# Fitting a minibinder to a HepT-like protein

The target is a HepT-like domain-containing protein from Clostridia, possibly just one domain of it. Its site is mostly helical, mixing aliphatic and aromatic side chains with charged ones.

Target sequence: MNSRYLTLSGRIKQEISEIKMCIERAKKAWIRAKESSDPLYLDSVALNLHDFYSGLERVFELIAENVNETKSTGGNWHQELLRQMATEIPKIRPF

The starting binder has 84 residues and meets the target with three helices.

Starting sequence: QDELLEAKRSLSSNGPPDNSKRLKKALKLILKYYRKAFGDDEEVDEEIEYIEEAADELVEMHRYVKEAAEEKEEEEEEEEEEEQ

This is the structural model for those sequences.
């Protein structure tokens, strides 16, 4: 058994830690990409950025699960926070 | 209700935001939610701060990757137009 059976709060903490590791890998590849003409380093940067955003998506999914459970019992503060999030994240054109 | 799904779709389909301010705002909203739902946690605070401090560089990385891809596409279009 491992940490994947943690509470919801613990699962969110684990996802944040994994996001931090994606950033560390992206930074290492980024240094190499700036020093070299080899496109493989830039591909590695792109991959780790994708993994970073996938991790953020998972955190939002975990939050959404909790919001759905609390909506019937509480106020709309969870919904209002997530609504602010959706408004503040701009749509970025794909490559 | 659909706002969370749109936020998820936006992050998933578009990659990193165009500027670090929006990424930092997203991280602050995650932290605000966590505190209200589960209480204060120094470990979460510190890790979110680490990610926020990296935000400017992440945006720079994304712009570089995006611009490199666009330049390659433009070169391909120019080569096709030179047939004439």
């Amino acid at each position: 058994m491992n940490s994947r059976y943690l509470t919801l709060s613990g699962r969110i903490k684990q996802e944040i830690s994994e996001i931090k590791m994606c950033i560390e890998r992206a930074k290492k590849a980024w240094i190499r990409a700036k020093e070299s003409s080899d496109p493989l380093y830039l591909d590695s940067v792109a991959l780790n950025l994708h993994d970073f955003y996938s991790g953020l998506e998972r955190v939002f999914e975990l939050i959404a699960e909790n919001v759905n459970e609390t909506k019937s019992t509480g106020g709309n503060w969870h919904q209002e926070l997530l609504r602010q999030m959706a408004t503040e994240i701009p749509k970025i054109r794909p490559f | 209700q659909d706002e969370l799904l749109e936020a998820k779709r936006s992050l998933s389909s578009n990659g990193p935001p165009d500027n670090s301010k929006r990424l930092k705002k997203a991280l602050k909203l995650i932290l605000k939610y966590y505190r209200k739902a589960f209480g204060d946690d120094e470990e979460v605070d510190e890790e979110i701060e680490y990610i926020e401090e990296a935000a400017d560089e992440l945006v720079e990385m994304h712009r570089y990757v995006k611009e490199a891809a666009e330049e390659k596409e433009e070169e391909e279009e120019e080569e096709e137009e030179e047939e004439q």

All structures and binding outcomes here are computed predictions, with no experiment behind them. Each variant is built on, and compared with, the best design so far. Mutations and residues belong to the binder unless marked as the target's.

## Variant 1

A26R, in helix 2, is predicted to boost binding and is carried forward. Alanine only grazes target Ile89, whereas arginine rests against target Phe60 and Ile89 and hydrogen-bonds to the backbone of target Glu88. Its long hydrocarbon stem and polar tip probably both contribute.

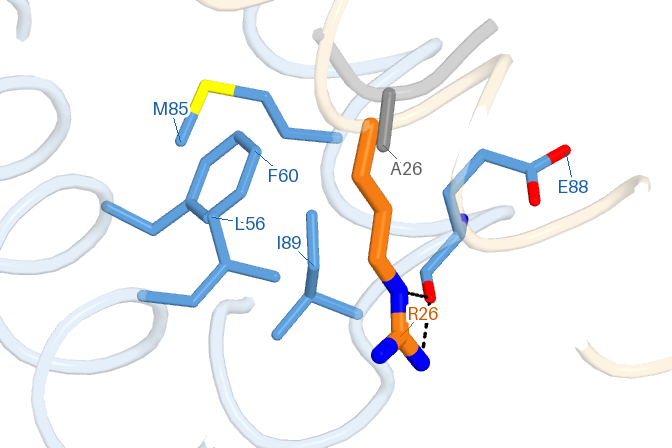
A26R, with the old side chain gray, the new one orange, and target residues including Phe60, Glu88 and Ile89 blue. Dashes in these pictures mark polar contacts in a single prediction; the text follows the consensus of the predictions, so the two can differ.

## Variant 2

R26D, at the same position, comes out behind in the prediction. Aspartate keeps target Phe60 but loses target Ile89 and the backbone hydrogen bond, and the binder shifts. A short carboxylate cannot donate that bond and may be repelled by target Glu88.

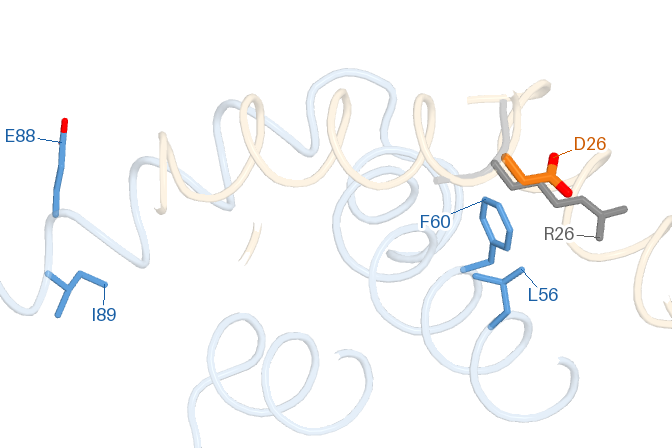
R26D beside target Phe60, Glu88 and Ile89.

## Variant 3

V44F+E47D+L58I, all in helix 3, leaves predicted binding about level and is not kept. Phe44 adds contact with target Ile12 and Ile16, Asp47 forms a salt bridge with target Lys20, and Ile58 preserves leucine's packing against target Ile23 and Phe52. Losses elsewhere may offset the gains.

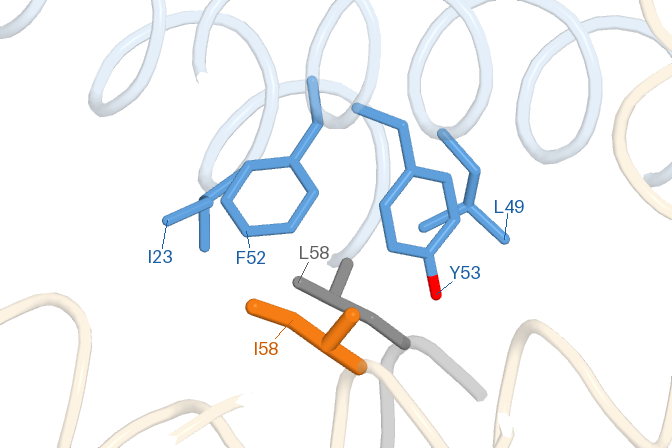
L58I among target Ile23, Leu49, Phe52 and Tyr53.

## Variant 4

I30V+K32Q+A68L is predicted to diminish binding. In helix 2, Val30 touches more of the target's hydrophobic surface despite being smaller, but Gln32 loses lysine's hydrogen bond to target Gln84. Leu68 in helix 3, like alanine, only brushes target Leu42. Nearby Tyr34 also leaves target Ser9 and Ile12, so the cause is uncertain.

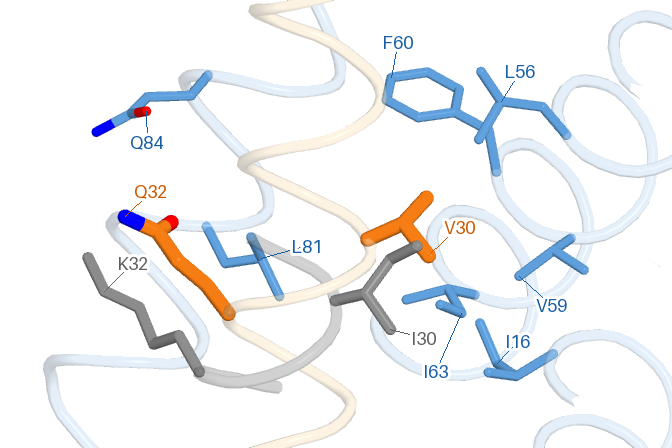
I30V+K32Q with target Val59, Phe60, Leu81 and Gln84.

## Variant 5

With F38Q+E57D+H62M, the design falls behind in the prediction. Gln38 in helix 2 gives up target Leu8 while gaining hydrogen bonds to target Ser9. In helix 3, the shorter Asp57 no longer reaches target Trp30, and Met62 loses histidine's hydrogen bond to target Tyr53. The new polar contacts apparently cannot compensate.

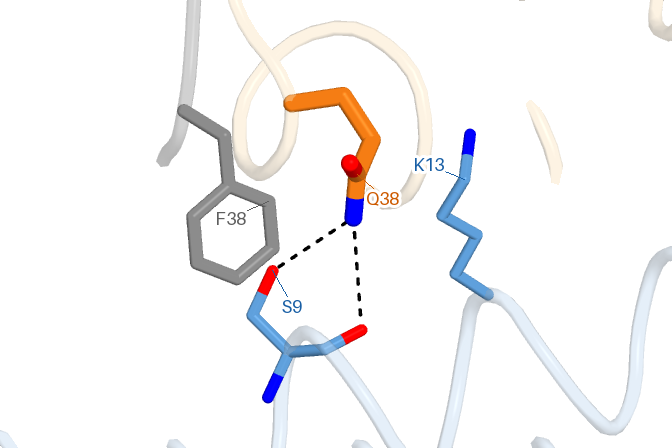
F38Q near target Ser9 and Lys13, with the old binder overlaid on the new pose.

## Variant 6

V44F alone makes little difference to predicted binding and is set aside. The larger ring extends from target Lys13 to target Ile12 and Ile16, but neighbouring Glu43 loses its salt bridge to that lysine. More contact at one position need not improve the whole interface.

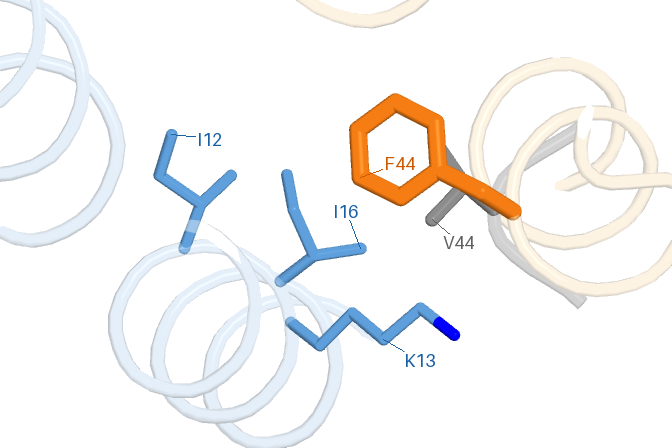
V44F against target Ile12, Lys13 and Ile16.

## Variant 7

E3V+Y34T+E57M, spanning all three helices, comes out behind in the prediction. Position 3 stays marginal, and Met57 adds target Lys27 while keeping target Trp30. The small Thr34 loses tyrosine's packing against target Ser9, Ile12 and Lys13, a plausible cause, though it is not tested alone.

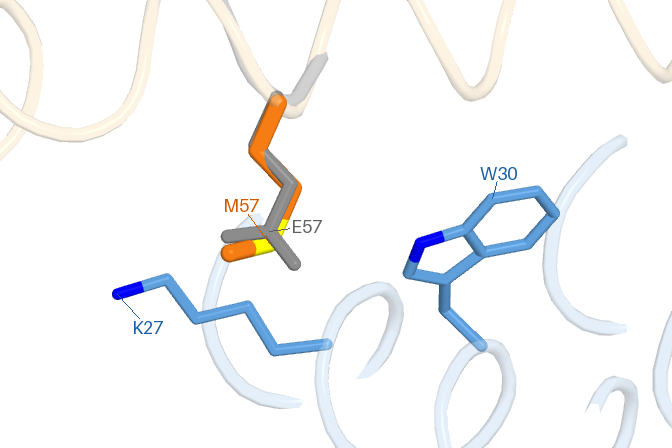
E57M beside target Lys27 and Trp30.

## Variant 8

R26W+F38L+V65Y is predicted to diminish binding sharply. Trp26 adds contact with target Leu56 but forfeits arginine's backbone hydrogen bond. Leu38 gains target Tyr5, while Tyr65 in helix 3 loses target Val45. The binder shifts, suggesting that the bulky new rings may not fit the earlier arrangement.

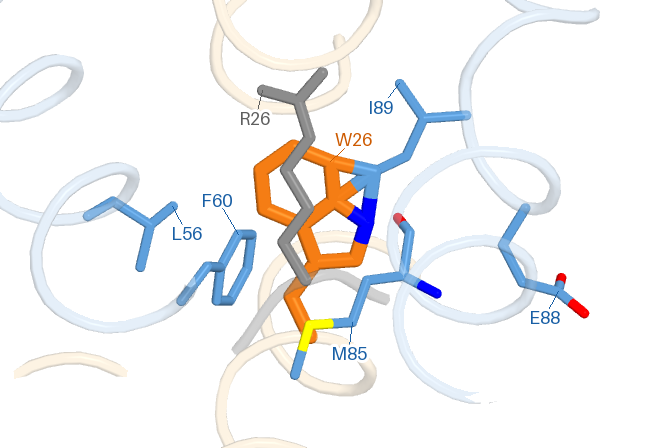
R26W among target Leu56, Phe60, Glu88 and Ile89.

## Variant 9

L4Q+Y33A+E47D lands far behind in the prediction. Tyr33 in helix 2 spans a broad patch, including target Val67 and Trp77, and hydrogen-bonds to target Asn66. Alanine retains only target Ile63 and Leu81. In helix 1, Gln4 loses target Asp43 and Leu47. These losses probably outweigh Asp47's salt bridge to target Lys20.

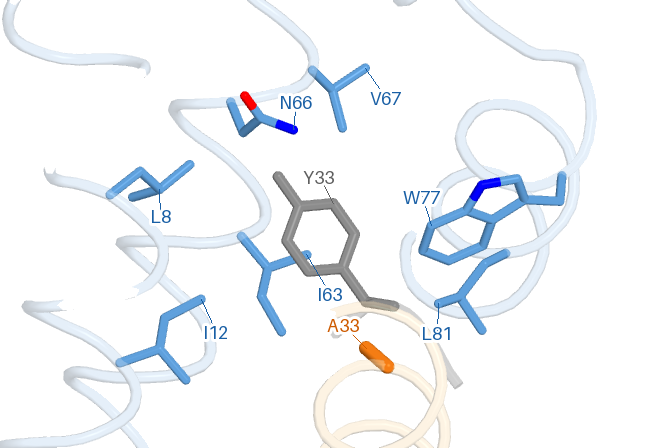
Y33A with target Ile63, Asn66, Trp77 and Leu81.

## Variant 10

E47D by itself is roughly neutral in the prediction and is not adopted. Aspartate keeps target Ile16 and pairs with target Lys20, but surface salt bridges often yield little because water competes for the charges. This points to the other two mutations as the source of variant 9's decline.

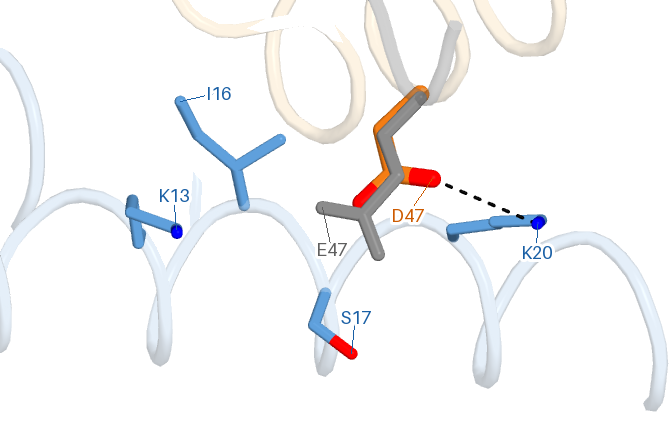
E47D near target Ile16 and Lys20.

## Variant 11

For I30M+F38S+V44E, predicted binding diminishes greatly. Met30 keeps target Val59 and Phe60 and adds target Leu56, while Glu44 gains a salt bridge to target Lys13. Ser38 loses phenylalanine's packing against target Leu8 and Ser9. Removing that ring may be costly, as may crowding another acid beside Asp41 and Glu43.

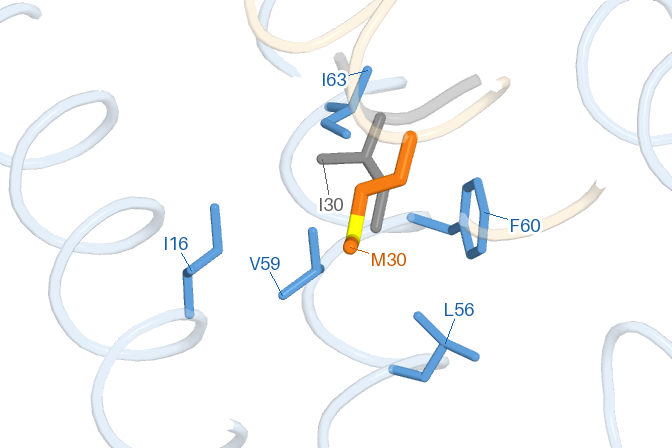
I30M against target Leu56, Val59 and Phe60.

## Variant 12

The prediction puts L4Q+K25R+H62N behind the best design so far. Arg25 in helix 2 preserves lysine's salt bridge to target Glu88. The likelier liabilities are Gln4, which again disengages, and Asn62, which loses histidine's packing and hydrogen bond with target Tyr53.

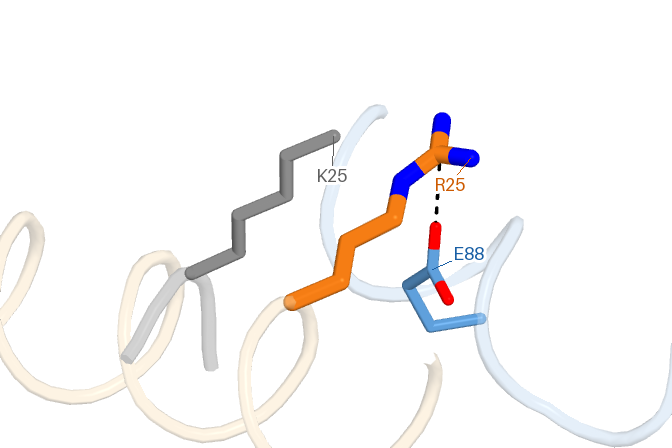
K25R beside target Glu88.

## Variant 13

A7K, in helix 1, is predicted to diminish binding. Lysine keeps alanine's contacts with target Leu47 and His50 and adds a salt bridge to target Asp51. However, Arg26 and Leu29 both lose target Phe60, so accommodating the longer side chain may disturb helix 2.

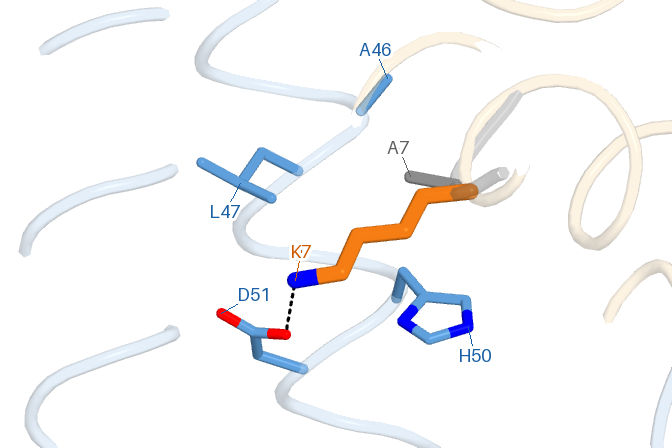
A7K with target Leu47, His50 and Asp51.

## Variant 14

E3P+E6R+A68R comes out ahead in the prediction and becomes the best design so far. All three original residues have little or no target contact. In helix 1, Pro3 now lies against target Pro39 and Leu40, and Arg6 forms a salt bridge with target Asp43. Arg68 in helix 3 reaches target Leu42, and Leu4 switches to target Pro39 and Leu42. Better charge matching and new packing could both help, but no single mutation can be credited.

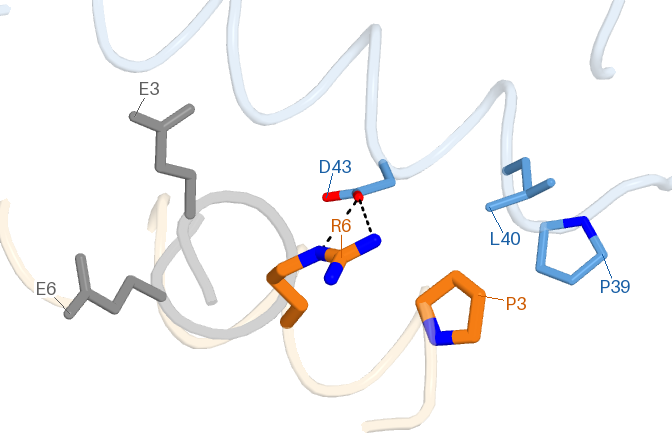
E3P+E6R near target Pro39, Leu40 and Asp43, with the old binder overlaid on the new pose.

## Variant 15

L29E, in helix 2, diminishes predicted binding. Leucine sits against target Phe60 and Gln84, whereas glutamate finds no lasting partner, and Arg26 loses its backbone hydrogen bond too. A negative charge seems poorly suited to this partly hydrophobic spot near target Glu88.

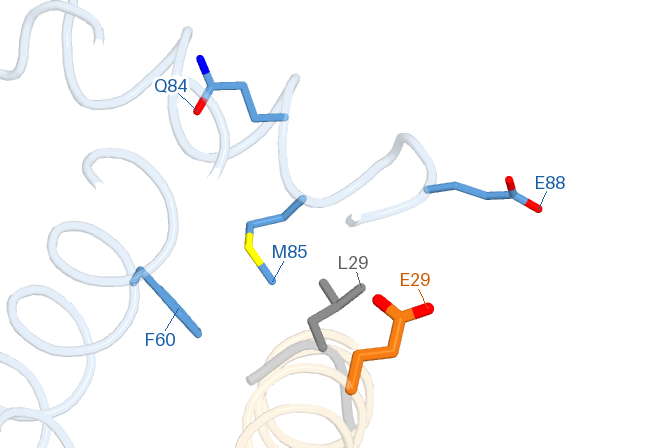
L29E with target Phe60, Gln84 and Glu88.

## Variant 16

M61I, in helix 3, comes out far behind in the prediction. Methionine nestles among target Ala26, Lys27, Trp30, Val45 and Leu49, while isoleucine reaches only the tryptophan. Some helix 1 contacts disappear as well. Both side chains are hydrophobic, so shape is the likely explanation: isoleucine is shorter and branches close to the backbone.

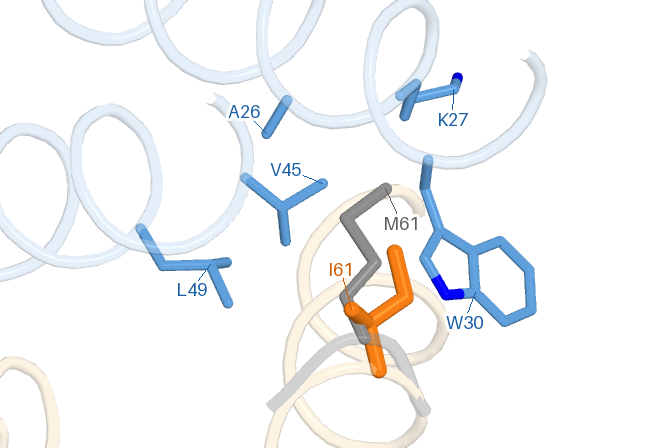
M61I among target Ala26, Lys27, Trp30, Val45 and Leu49.

## Variant 17

Y64W, a turn further along helix 3, is predicted to diminish binding. Tryptophan keeps target Trp30 and Leu42 and adds target Ala33 and Lys34. Yet Pro3 and Leu4 lose target Pro39, suggesting that the larger ring fits at the expense of helix 1.

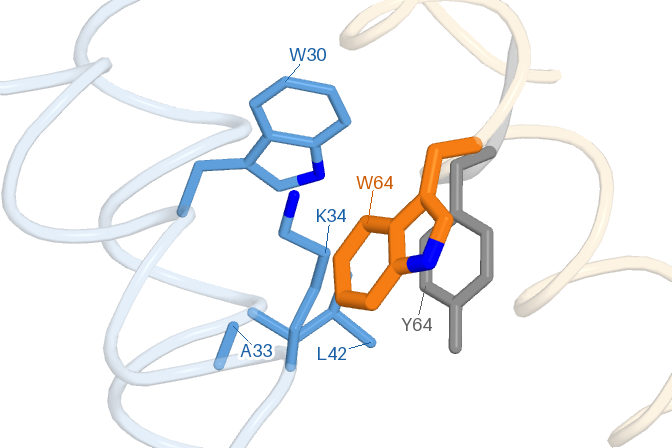
Y64W beside target Trp30, Ala33, Lys34 and Leu42.

## Variant 18

D2T+R22E+Y33A falls behind in the prediction. Loop position 2 stays out of contact, and position 22 in helix 2 loses a glancing touch with target Glu88. Ala33 gives up tyrosine's packing against target Trp77 and Leu81. The missing ring is a likely contributor, as in variant 9, although neither variant isolates it.

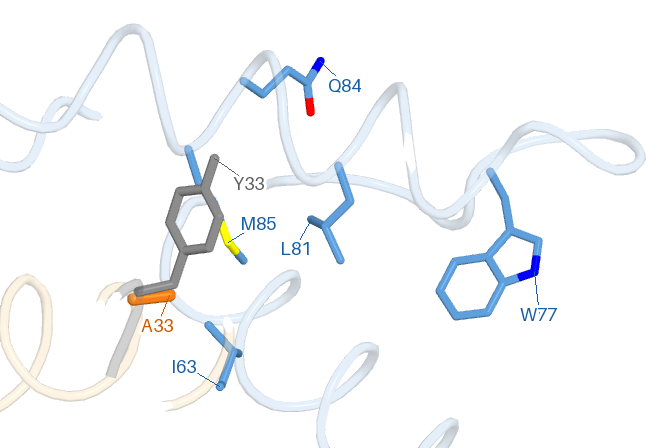
Y33A with target Ile63, Trp77, Leu81 and Met85.

## What this target wants from a binder

The best design overall is variant 14, carrying E3P+E6R+A26R+A68R. It is predicted to bind better than the start, with a confidently modelled interface.

Final sequence: QDPLLRAKRSLSSNGPPDNSKRLKKRLKLILKYYRKAFGDDEEVDEEIEYIEEAADELVEMHRYVKERAEEKEEEEEEEEEEEQ

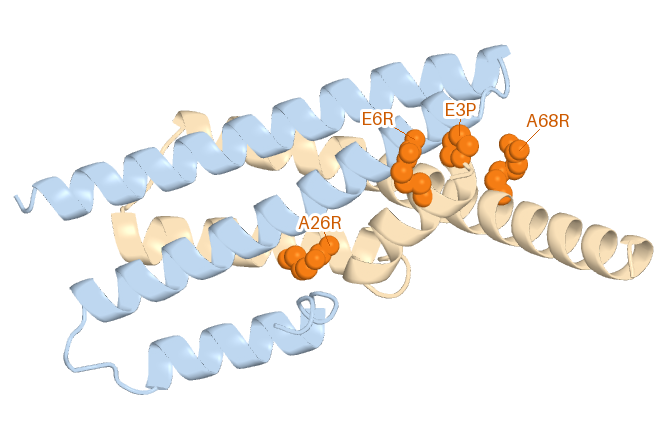
The final complex, with the target pale blue, the binder pale orange and side chains that differ from the start as orange spheres.

The predictions favor a well-fitted hydrophobic interface supported by polar contacts. Single mutations give the clearest guidance: flexible methionine at 61 for the pocket beside target Trp30, leucine at 29 against target Phe60, and arginine at 26 to combine packing with a hydrogen bond to the target backbone. Tyrosine is preferred to tryptophan at 64, and alanine to lysine at 7.

Combined mutations suggest, less firmly, keeping aromatic rings at 33, 34 and 38, leucine at 4 and histidine at 62, and using Pro3, Arg6 and Arg68 together. Phenylalanine at 44 and aspartate at 47 are tolerated without evident benefit.

The predictions disfavor acids at 26 and 29, isoleucine at 61, and added bulk or salt bridges that come at the cost of established packing elsewhere.